Target, a YbjN domain-containing protein from Acidimicrobiales: MSPTPSTANIDTIGFFDDLATAMNNDPARYELLGDIDLELAVVMHRDDRDAFRVRLGFHGIQCQTVVEIDEGEEAAAECWLEGDLEDWKAMFADIATNGRAQGPWTLNALTLMGDRIRLEATDPMGWDKFHRFNQTLQDFVDASANILNREVSNASS

Starting binder, a 64-residue minibinder: MNAEEFRRLNSGLWEGFMRIKEEAEKSGAFSKEELREIAEKFQEEFEKIRDLREEFIERARRRQ

This is the structural model for those sequences.
């Protein structure tokens, strides 16, 4: 069986810590996109287990906070992305396979349709801010390609 | 074109796209399938912009 990227650990605080580290170590990329100011939560629903929930705090060209949160606390963020873990896995598998999200697995396409991973906000401002910063957030999650593929490379060699 | 000019153009294009998408949604004139098609077509163009962005990033890294 050929090695493939594994998404088994995307519902962990460590995975999001790694994404934050990747962003924070790549100022050349994020300077081109401009400053971000956003509190974003991620909610991954899991079969027969509590959902995984994390809040990400973006300021300037950095992801400065990564905090696992309790049920309901996602509503305190400016917006949140919500979907079943299997859909999140499919998104990150697409990124790992292609080096970046393509077509229907981009955040823009996902949030437009809302049938897999959807964007929620309690205030229209949160909705507007997500779309304003969409390219930065896309590059943030696309950094998972290196994270997920580095683990396959290490395991295979 | 330098990196600051690219940043301003990139931000302006994205903001313009997001306004068009938002107005299309508010209008009620488009089905979910039509909105998906519109988003996919815009994403195809933004993929080309992402490639150009990668070139600017690589040039910036080489100058350090």
């Amino acid at each position: 069986m050929s090695p493939t990227p594994s998404t088994a650990n995307i519902d962990t605080i460590g995975f999001f810590d790694d994404l934050a580290t990747a962003m924070n170590n790549d100022p050349a990329r994020y300077e081109l996109l401009g400053d971000i100011d956003l509190e974003l939560a991620v909610v991954m629903h899991r079969d027969d287990r509590d959902a995984f929930r994390v809040r990400l705090g973006f300021h300037g060209i950095q992801c400065q906070t990564v905090v696992e949160i309790d049920e309901g606390e996602e509503a305190a963020a400016e917006c949140w992305l919500e979907g079943d873990l299997e859909d999140w896995k499919a998104m990150f598998a697409d990124i790992a396979t292609n080096g970046r999200a393509q077509g229907p697995w981009t955040l823009n396409a996902l949030t437009l349709m809302g049938d897999r991973i959807r964007l929620e906000a309690t205030d229209p401002m949160g909705w507007d801010k997500f779309h304003r910063f969409n390219q930065t957030l896309q590059d943030f999650v696309d950094a998972s390609a290196n994270i997920l593929n580095r683990e396959v490379s290490n395991a295979s060699s | 074109m330098n990196a600051e000019e690219f940043r301003r153009l990139n931000s302006g294009l994205w903001e313009g796209f997001m306004r068009i998408k938002e107005e299309a949604e508010k209008s009620g004139a488009f089905s979910k399938e039509e909105l998906r098609e519109i988003a996919e077509k815009f994403q195809e163009e933004f993929e080309k912009i992402r490639d150009l962005r990668e070139e600017f990033i690589e040039r910036a890294r080489r100058r350090q």

The binder lays two helices across a largely helical site. On the target, Leu32 and Leu33 form one hydrophobic patch and Leu112 and Met113 another, with polar residues such as Arg29, Arg100, Gln135 and Asp139 nearby. All structures and effects described here are predictions from a model, untested by experiment.

## Mutant 1

Problem: What does Q64R do at the binder's C-terminus?

Solution: Predicted binding is essentially unchanged. Gln64 has no stable contact, and arginine only grazes target Pro27, Ala28 and Glu31, probably too peripheral to matter. The starting design stays.

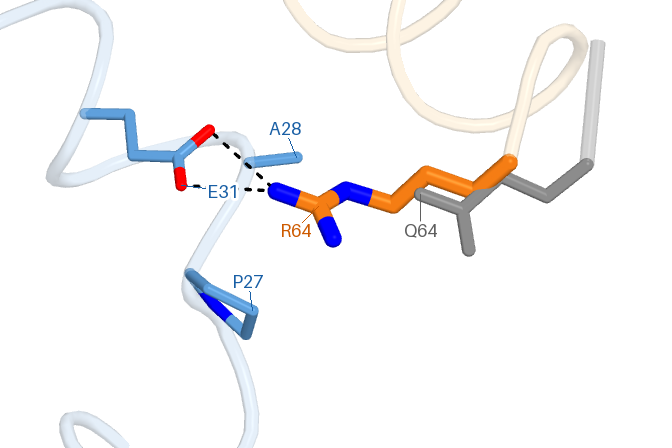
Q64R near target Pro27, Ala28 and Glu31, with the old side chain gray, the new one orange and target residues blue. Dashes in these pictures mark polar contacts in a single prediction; the discussion ignores those that don't recur across predictions.

## Mutant 2

Problem: R53I/R61L makes two arginines in helix 2 hydrophobic. How does it fare?

Solution: It is predicted to bind far worse. Arg53 and Arg61 form salt bridges with target Asp139 and Asp26, respectively, and Arg53 also lies against Leu32 and Leu33. The mutant cannot be placed reliably, so neither edit can be singled out. Both are dropped.

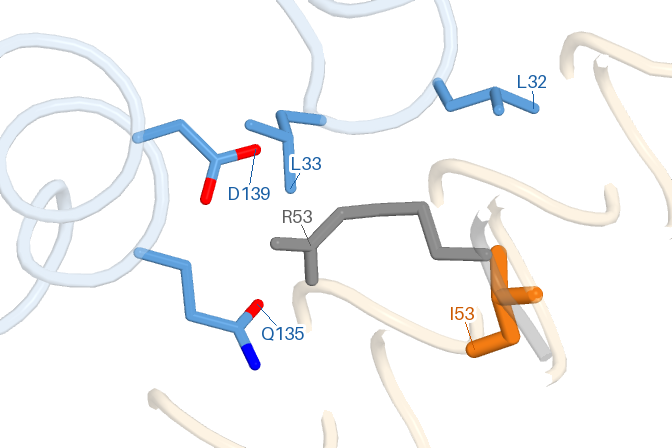
R53I, overlaid on the earlier pose, with target Leu32, Leu33, Gln135 and Asp139.

## Mutant 3

Problem: What follows from E47K/R53M, both in helix 2?

Solution: The predicted effect is strongly negative, and no dependable pose emerges. Binder Glu47 pairs with target Arg100, which lysine might repel, while methionine cannot replace Arg53's salt bridge to target Asp139. Either edit could be responsible, and neither is kept.

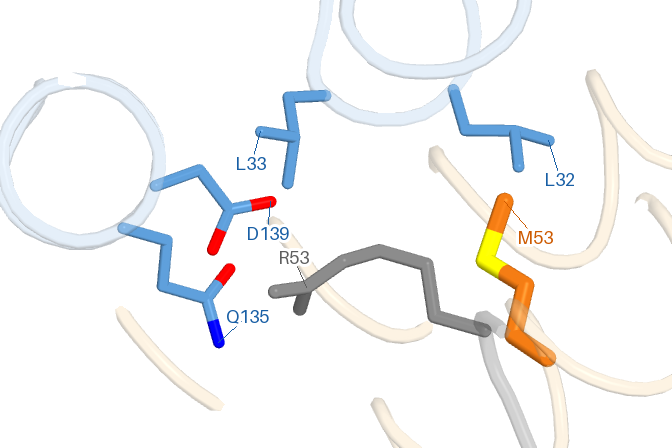
R53M, overlaid on the earlier pose, with target Leu32, Leu33, Gln135 and Asp139.

## Mutant 4

Problem: How does R7Q, early in helix 1, compare?

Solution: It comes out ahead in the prediction. Arg7 hydrogen-bonds to the backbone of target Glu31. Gln7 instead bonds to the backbone of Leu33 and Asp35 and rests against Arg132 and Phe133. The binder shifts, and its Asn10 switches from target Gln135 to Asn134. A shorter, neutral amide seems to suit these backbone groups. This becomes the best design so far.

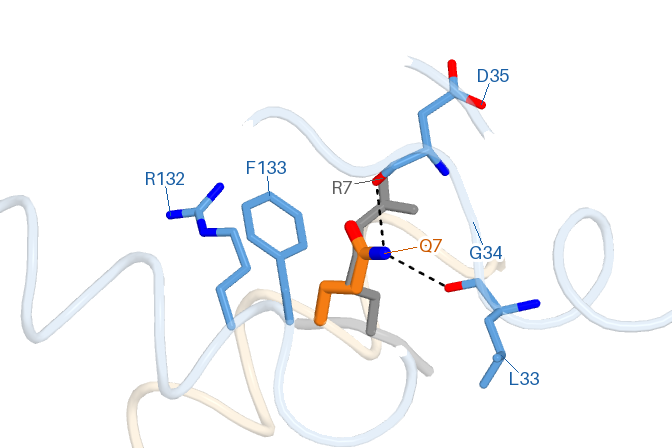
R7Q, with the old binder overlaid on the new pose, beside target Leu33, Gly34, Asp35, Arg132 and Phe133.

## Mutant 5

Problem: S11W/R36F/E40K adds two aromatic rings and reverses a charge. What is the effect?

Solution: The combination is computed to be unfavorable. Trp11 loses serine's hydrogen bonds to target Asp128, Phe36 keeps touching Met113 but gives up the salt bridge to Asp115, and Lys40 loses contact with Pro104. The binder moves and Gln7 releases the target backbone, perhaps because of the added bulk. The edits are discarded.

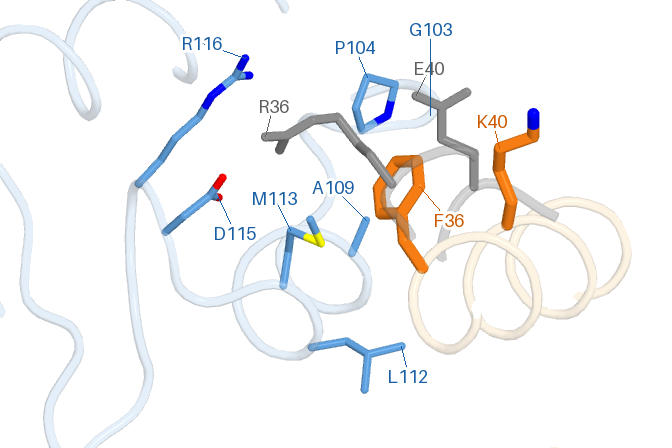
R36F/E40K with target Pro104, Met113, Asp115 and Arg116.

## Mutant 6

Problem: What does S11H do alone in helix 1?

Solution: By the model, this mutant is less likely to bind. Histidine still lies against target His131 and Arg132 but lacks serine's hydrogen bonds to Asp128, and binder Gln7 loses touch with Arg132. Together with the tryptophan mutant, this suggests limited room for a ring. Ser11 stays.

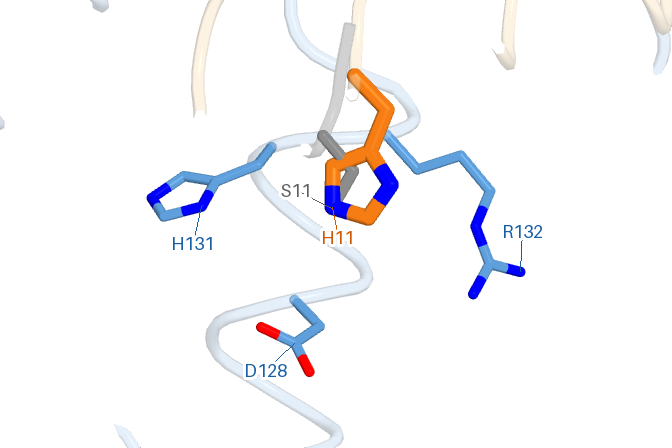
S11H with target Asp128, His131 and Arg132.

## Mutant 7

Problem: R53Q puts a neutral amide in helix 2. How does it compare?

Solution: It is predicted to bind far better. Gln53 keeps arginine's hydrogen bond to target Gln135, giving up both the salt bridge to Asp139 and the like-charge encounter with Arg29. Binder Trp14 also gains contacts with target Thr111 and Trp127.

Relief of repulsion may contribute, but isoleucine and methionine remove the charge too. Unlike them, glutamine can hydrogen-bond, although their companion edits cloud the comparison. R53Q joins R7Q in the best design so far.

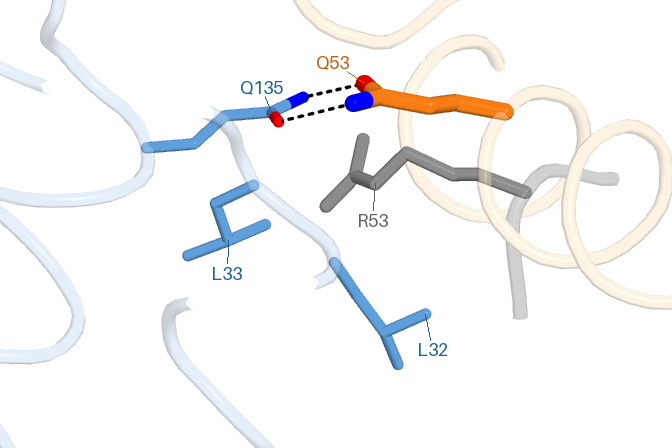
R53Q, with the old binder overlaid on the new pose, beside target Leu32, Leu33 and Gln135.

## Mutant 8

Problem: S11A/W14G shrinks two side chains in helix 1. What happens?

Solution: The predicted effect is positive. Ala11 rests on target Arg132 without serine's bonds to Asp128. Trp14's hydrogen bonds to target Thr111 and His131 and its packing on Leu112 and Trp127 disappear, leaving glycine just brushing His131.

The binder resettles, with its Ala3 meeting target Leu33, Asn10 bonding to Asn134 and Met18 reaching Trp127. Less bulk may let the helix seat better, though neither edit is tried alone. Both are carried forward.

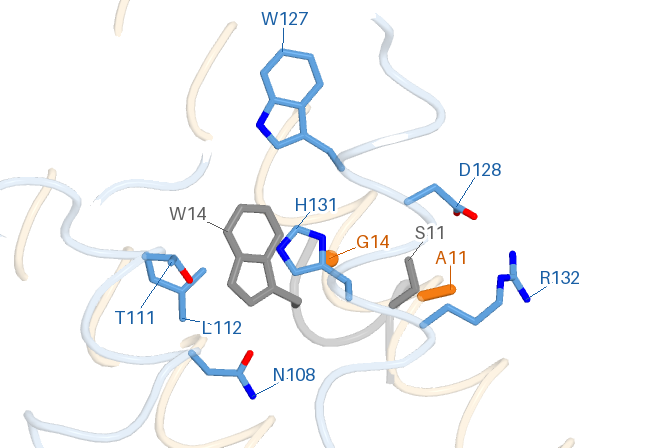
S11A/W14G with target Thr111, Leu112, Trp127, Asp128, His131 and Arg132.

## Mutant 9

Problem: What comes of trimming helix 2 with R36A/F46L?

Solution: The mutant falls far behind in the prediction. Arg36 only skims target Met113 and Asp115, and alanine still meets Met113. Phe46 lies against target Asn108, Leu112 and His131, whereas leucine reaches only Asn108. Binder Arg50 also loses its bonds to target Ala101 and Asp142, and Glu54 its salt bridge to Arg29. The missing ring is the likelier cause, though not isolated. Neither edit stays.

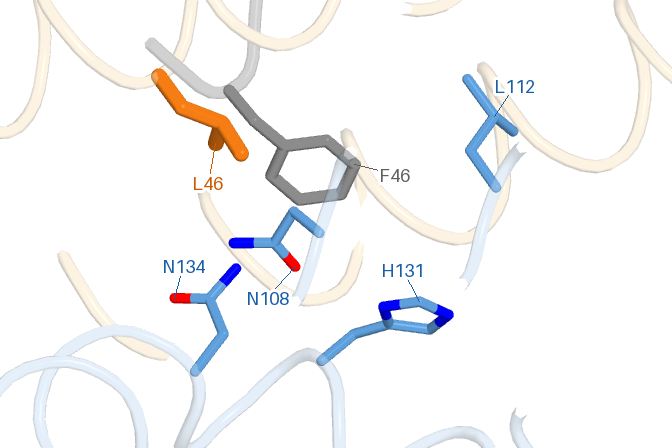
F46L with target Asn108, Leu112, His131 and Asn134.

## Mutant 10

Problem: How does Q43N/A60E/R61L, spread along helix 2, fare?

Solution: It is computed to be favorable. Asn43 preserves glutamine's hydrogen bond to the backbone of target Ala109 and trades contact with Asn108 for Leu112. Glu60 rests on target Leu32, which alanine hardly reaches. Leu61 replaces an arginine near target Arg29 and lies against Ala28 and Leu32, while binder Phe56 also meets Leu32.

Fuller coverage of this hydrophobic patch plausibly helps, but the credit cannot be divided. R61L also appears in mutant 2, so it is evidently tolerated in some settings. All three edits enter the best design so far.

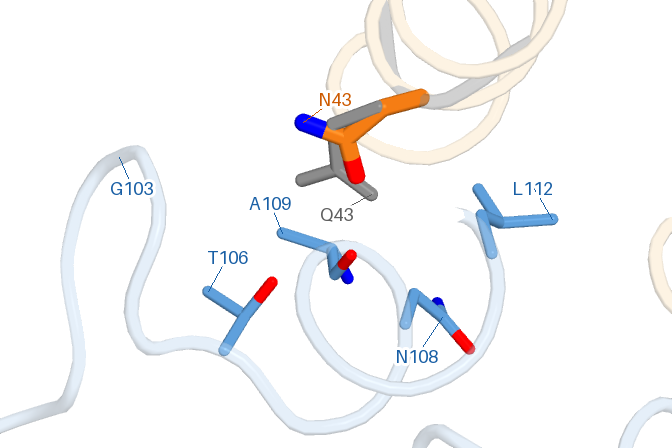
Q43N with target Thr106, Asn108, Ala109 and Leu112.

## Mutant 11

Problem: What is the effect of Q7W/F46T/E60M, which spans both helices?

Solution: It is much less likely to bind, by the model, which finds no reliable pose. Tryptophan probably cannot reproduce Gln7's bonds to the backbone of target Leu33 and Asp35, and threonine offers less surface than Phe46 to Asn108 and Leu112. Methionine replaces Glu60 beside target Leu32, with unknown effect. All are dropped.

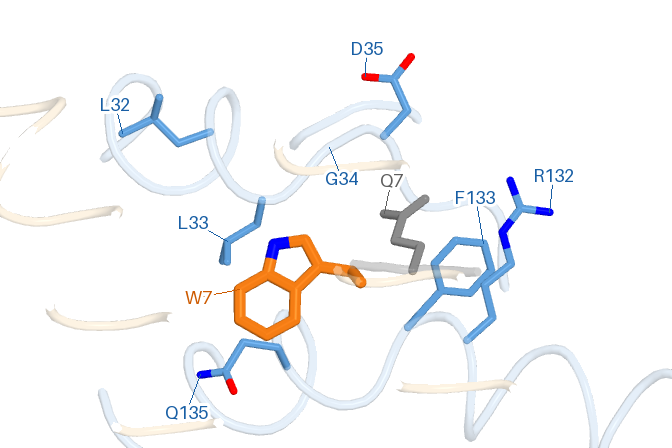
Q7W with target Leu33, Gly34, Asp35, Arg132 and Phe133.

## Mutant 12

Problem: N10P places proline in helix 1. What results?

Solution: The edit is computed to be strongly unfavorable, leaving the binder's position uncertain. Asn10 hydrogen-bonds to target Asn134. Proline cannot supply that bond and tends to kink helices, so lost contact and distorted shape are both plausible causes. Asn10 is retained.

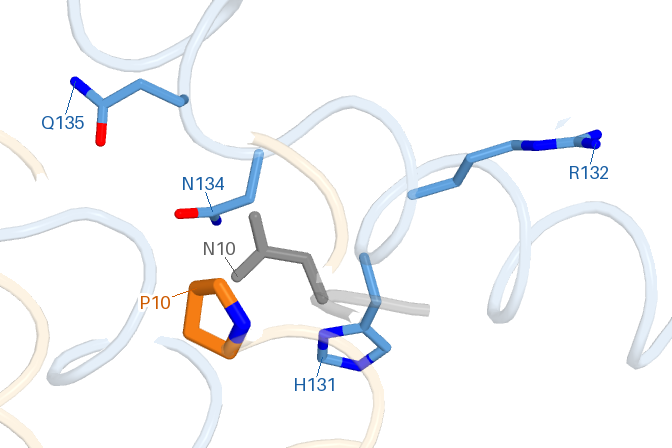
N10P with target His131, Arg132, Asn134 and Gln135.

## Mutant 13

Problem: Q7S/I57F shrinks a residue in helix 1 and enlarges one in helix 2. How does it do?

Solution: It is predicted to bind much worse and has no trustworthy pose. Serine may be too short for Gln7's bonds to the backbone of target Leu33 and Asp35. Phenylalanine may crowd the spot where Ile57 meets target Arg29, Leu32 and Leu33. The effects cannot be separated, and both edits are set aside.

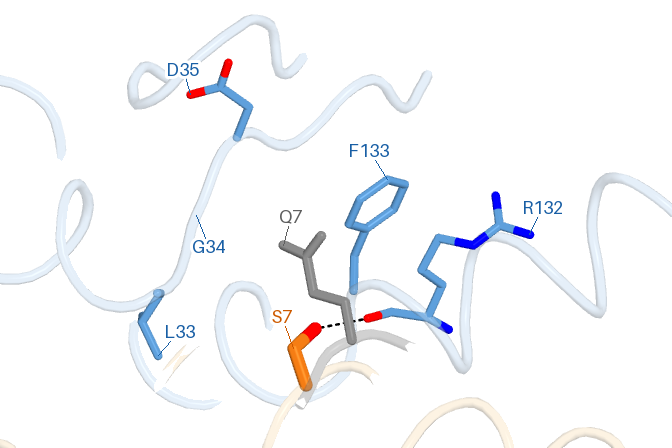
Q7S with target Leu33, Gly34, Asp35, Arg132 and Phe133.

## Mutant 14

Problem: What does Q53T do in helix 2?

Solution: The prediction is about level. Gln53 now lies against target Leu33 and Gln135; threonine gives up Leu33 but hydrogen-bonds to Gln135. Either neutral polar side chain appears to serve. Gln53 stays.

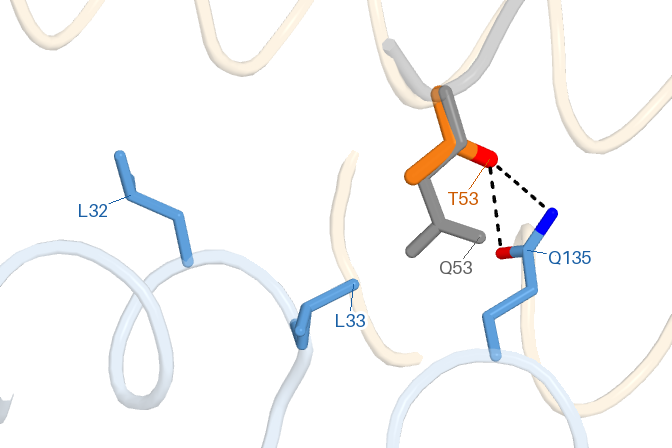
Q53T with target Leu32, Leu33 and Gln135.

## Mutant 15

Problem: How does R36N, early in helix 2, compare?

Solution: Its computed effect is neutral. Both arginine and asparagine touch target Met113, so the charge seems dispensable here. That casts more suspicion on F46L in mutant 9. Arg36 is kept.

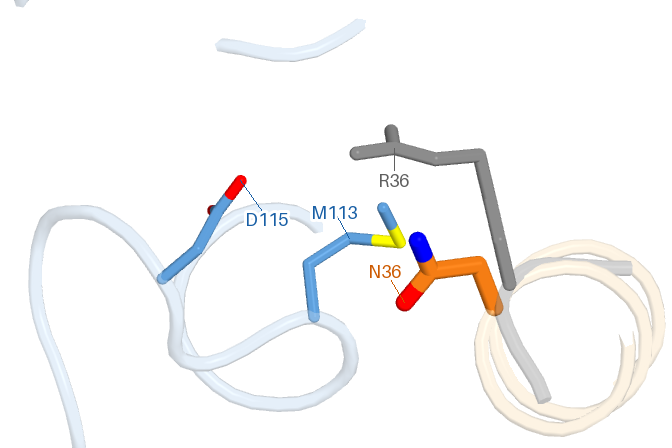
R36N with target Met113 and Asp115.

## Mutant 16

Problem: E60Q removes a charge near the end of helix 2. What changes?

Solution: Predicted binding holds steady. Glutamine rests on target Leu32 as glutamate does, suggesting that the contact does not depend on charge. Glu60 remains.

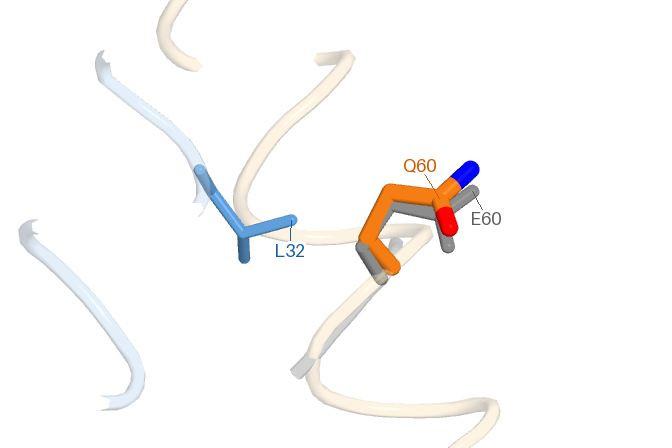
E60Q with target Leu32.

## Mutant 17

Problem: What follows from E15R, a charge reversal in helix 1?

Solution: The mutant roughly ties in the prediction. Glu15 has no lasting target contact. Arginine gains a salt bridge to target Asp128 but also approaches Arg132, so attraction and repulsion may cancel. The edit is not adopted.

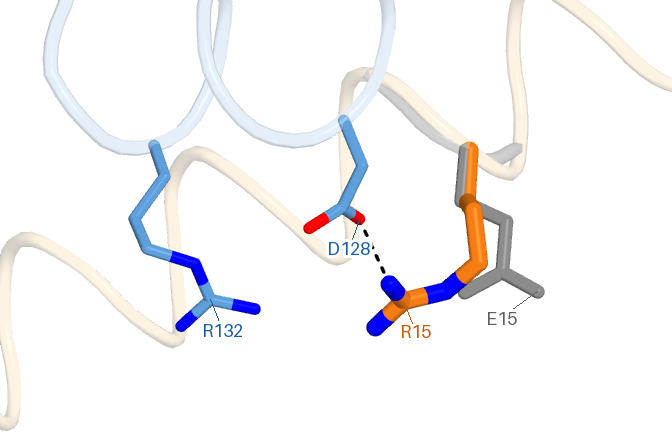
E15R with target Asp128 and Arg132.

## Mutant 18

Problem: How does G14S/I49L/I57E, with edits in both helices, fare?

Solution: It comes out far behind in the prediction. Ser14 gains a hydrogen bond to target His131, which glycine only brushes, but binder Met18 loses His131 and Asn10 loses target Asn134. Leu49 grazes target Gln135, where isoleucine has no steady contact. Glu57 loses isoleucine's contact with target Arg29 and puts a charge against Leu32 and Leu33. Either that charge or a displaced helix 1 could explain the result. None of the edits is kept.

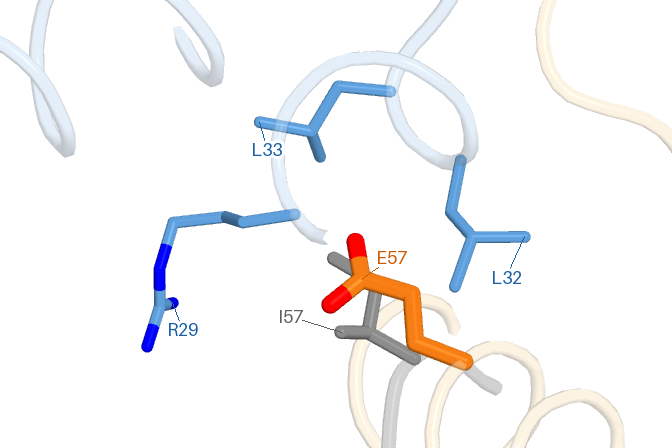
I57E with target Arg29, Leu32 and Leu33.

## What the target wants

The overall best is mutant 10, carrying R7Q/S11A/W14G/Q43N/R53Q/A60E/R61L. It is predicted to bind far better than the starting design, and its interface is modelled with confidence.

Final sequence: MNAEEFQRLNAGLGEGFMRIKEEAEKSGAFSKEELREIAEKFNEEFEKIRDLQEEFIERELRRQ

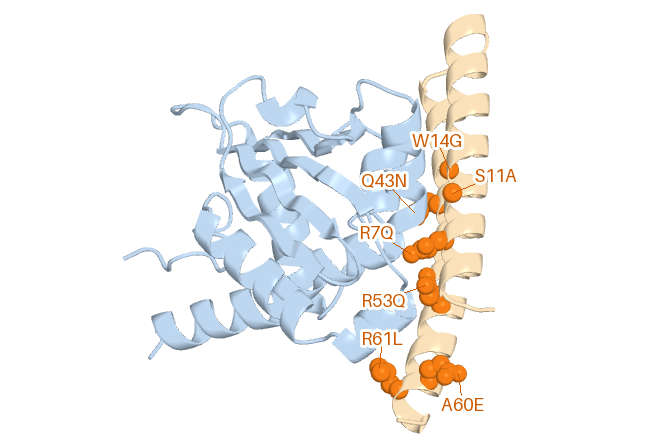
The final complex, with the target pale blue, the binder pale orange and side chains that differ from the start as orange spheres.

In helix 1, the predictions favor glutamine at position 7, bonding to the backbone of target Leu33 and Asp35, and asparagine at 10, bonding to Asn134. Small residues at 11 and 14, favored as a pair, accompany binder Met18's contact with target Trp127 and His131.

In helix 2, the clearest predicted gain comes from a neutral polar residue at 53, glutamine or threonine, facing target Gln135. The favored design covers the target's Leu32 patch with hydrophobic Phe56, Ile57 and Leu61, and its Leu112 region with Phe17, Asn43 and aromatic Phe46. Binder Arg50 and Glu54 supply salt bridges to target Asp142 and Arg29. Positions 15, 36, 60 and 64 tolerate the polar substitutions tried singly.

The predictions argue against proline at 10 and rings at 11. On weaker evidence, from combined edits only, they also discourage replacing Gln7, shrinking Phe46, reversing the charge at 47, making 53 hydrophobic, and putting a ring or a charge at 57.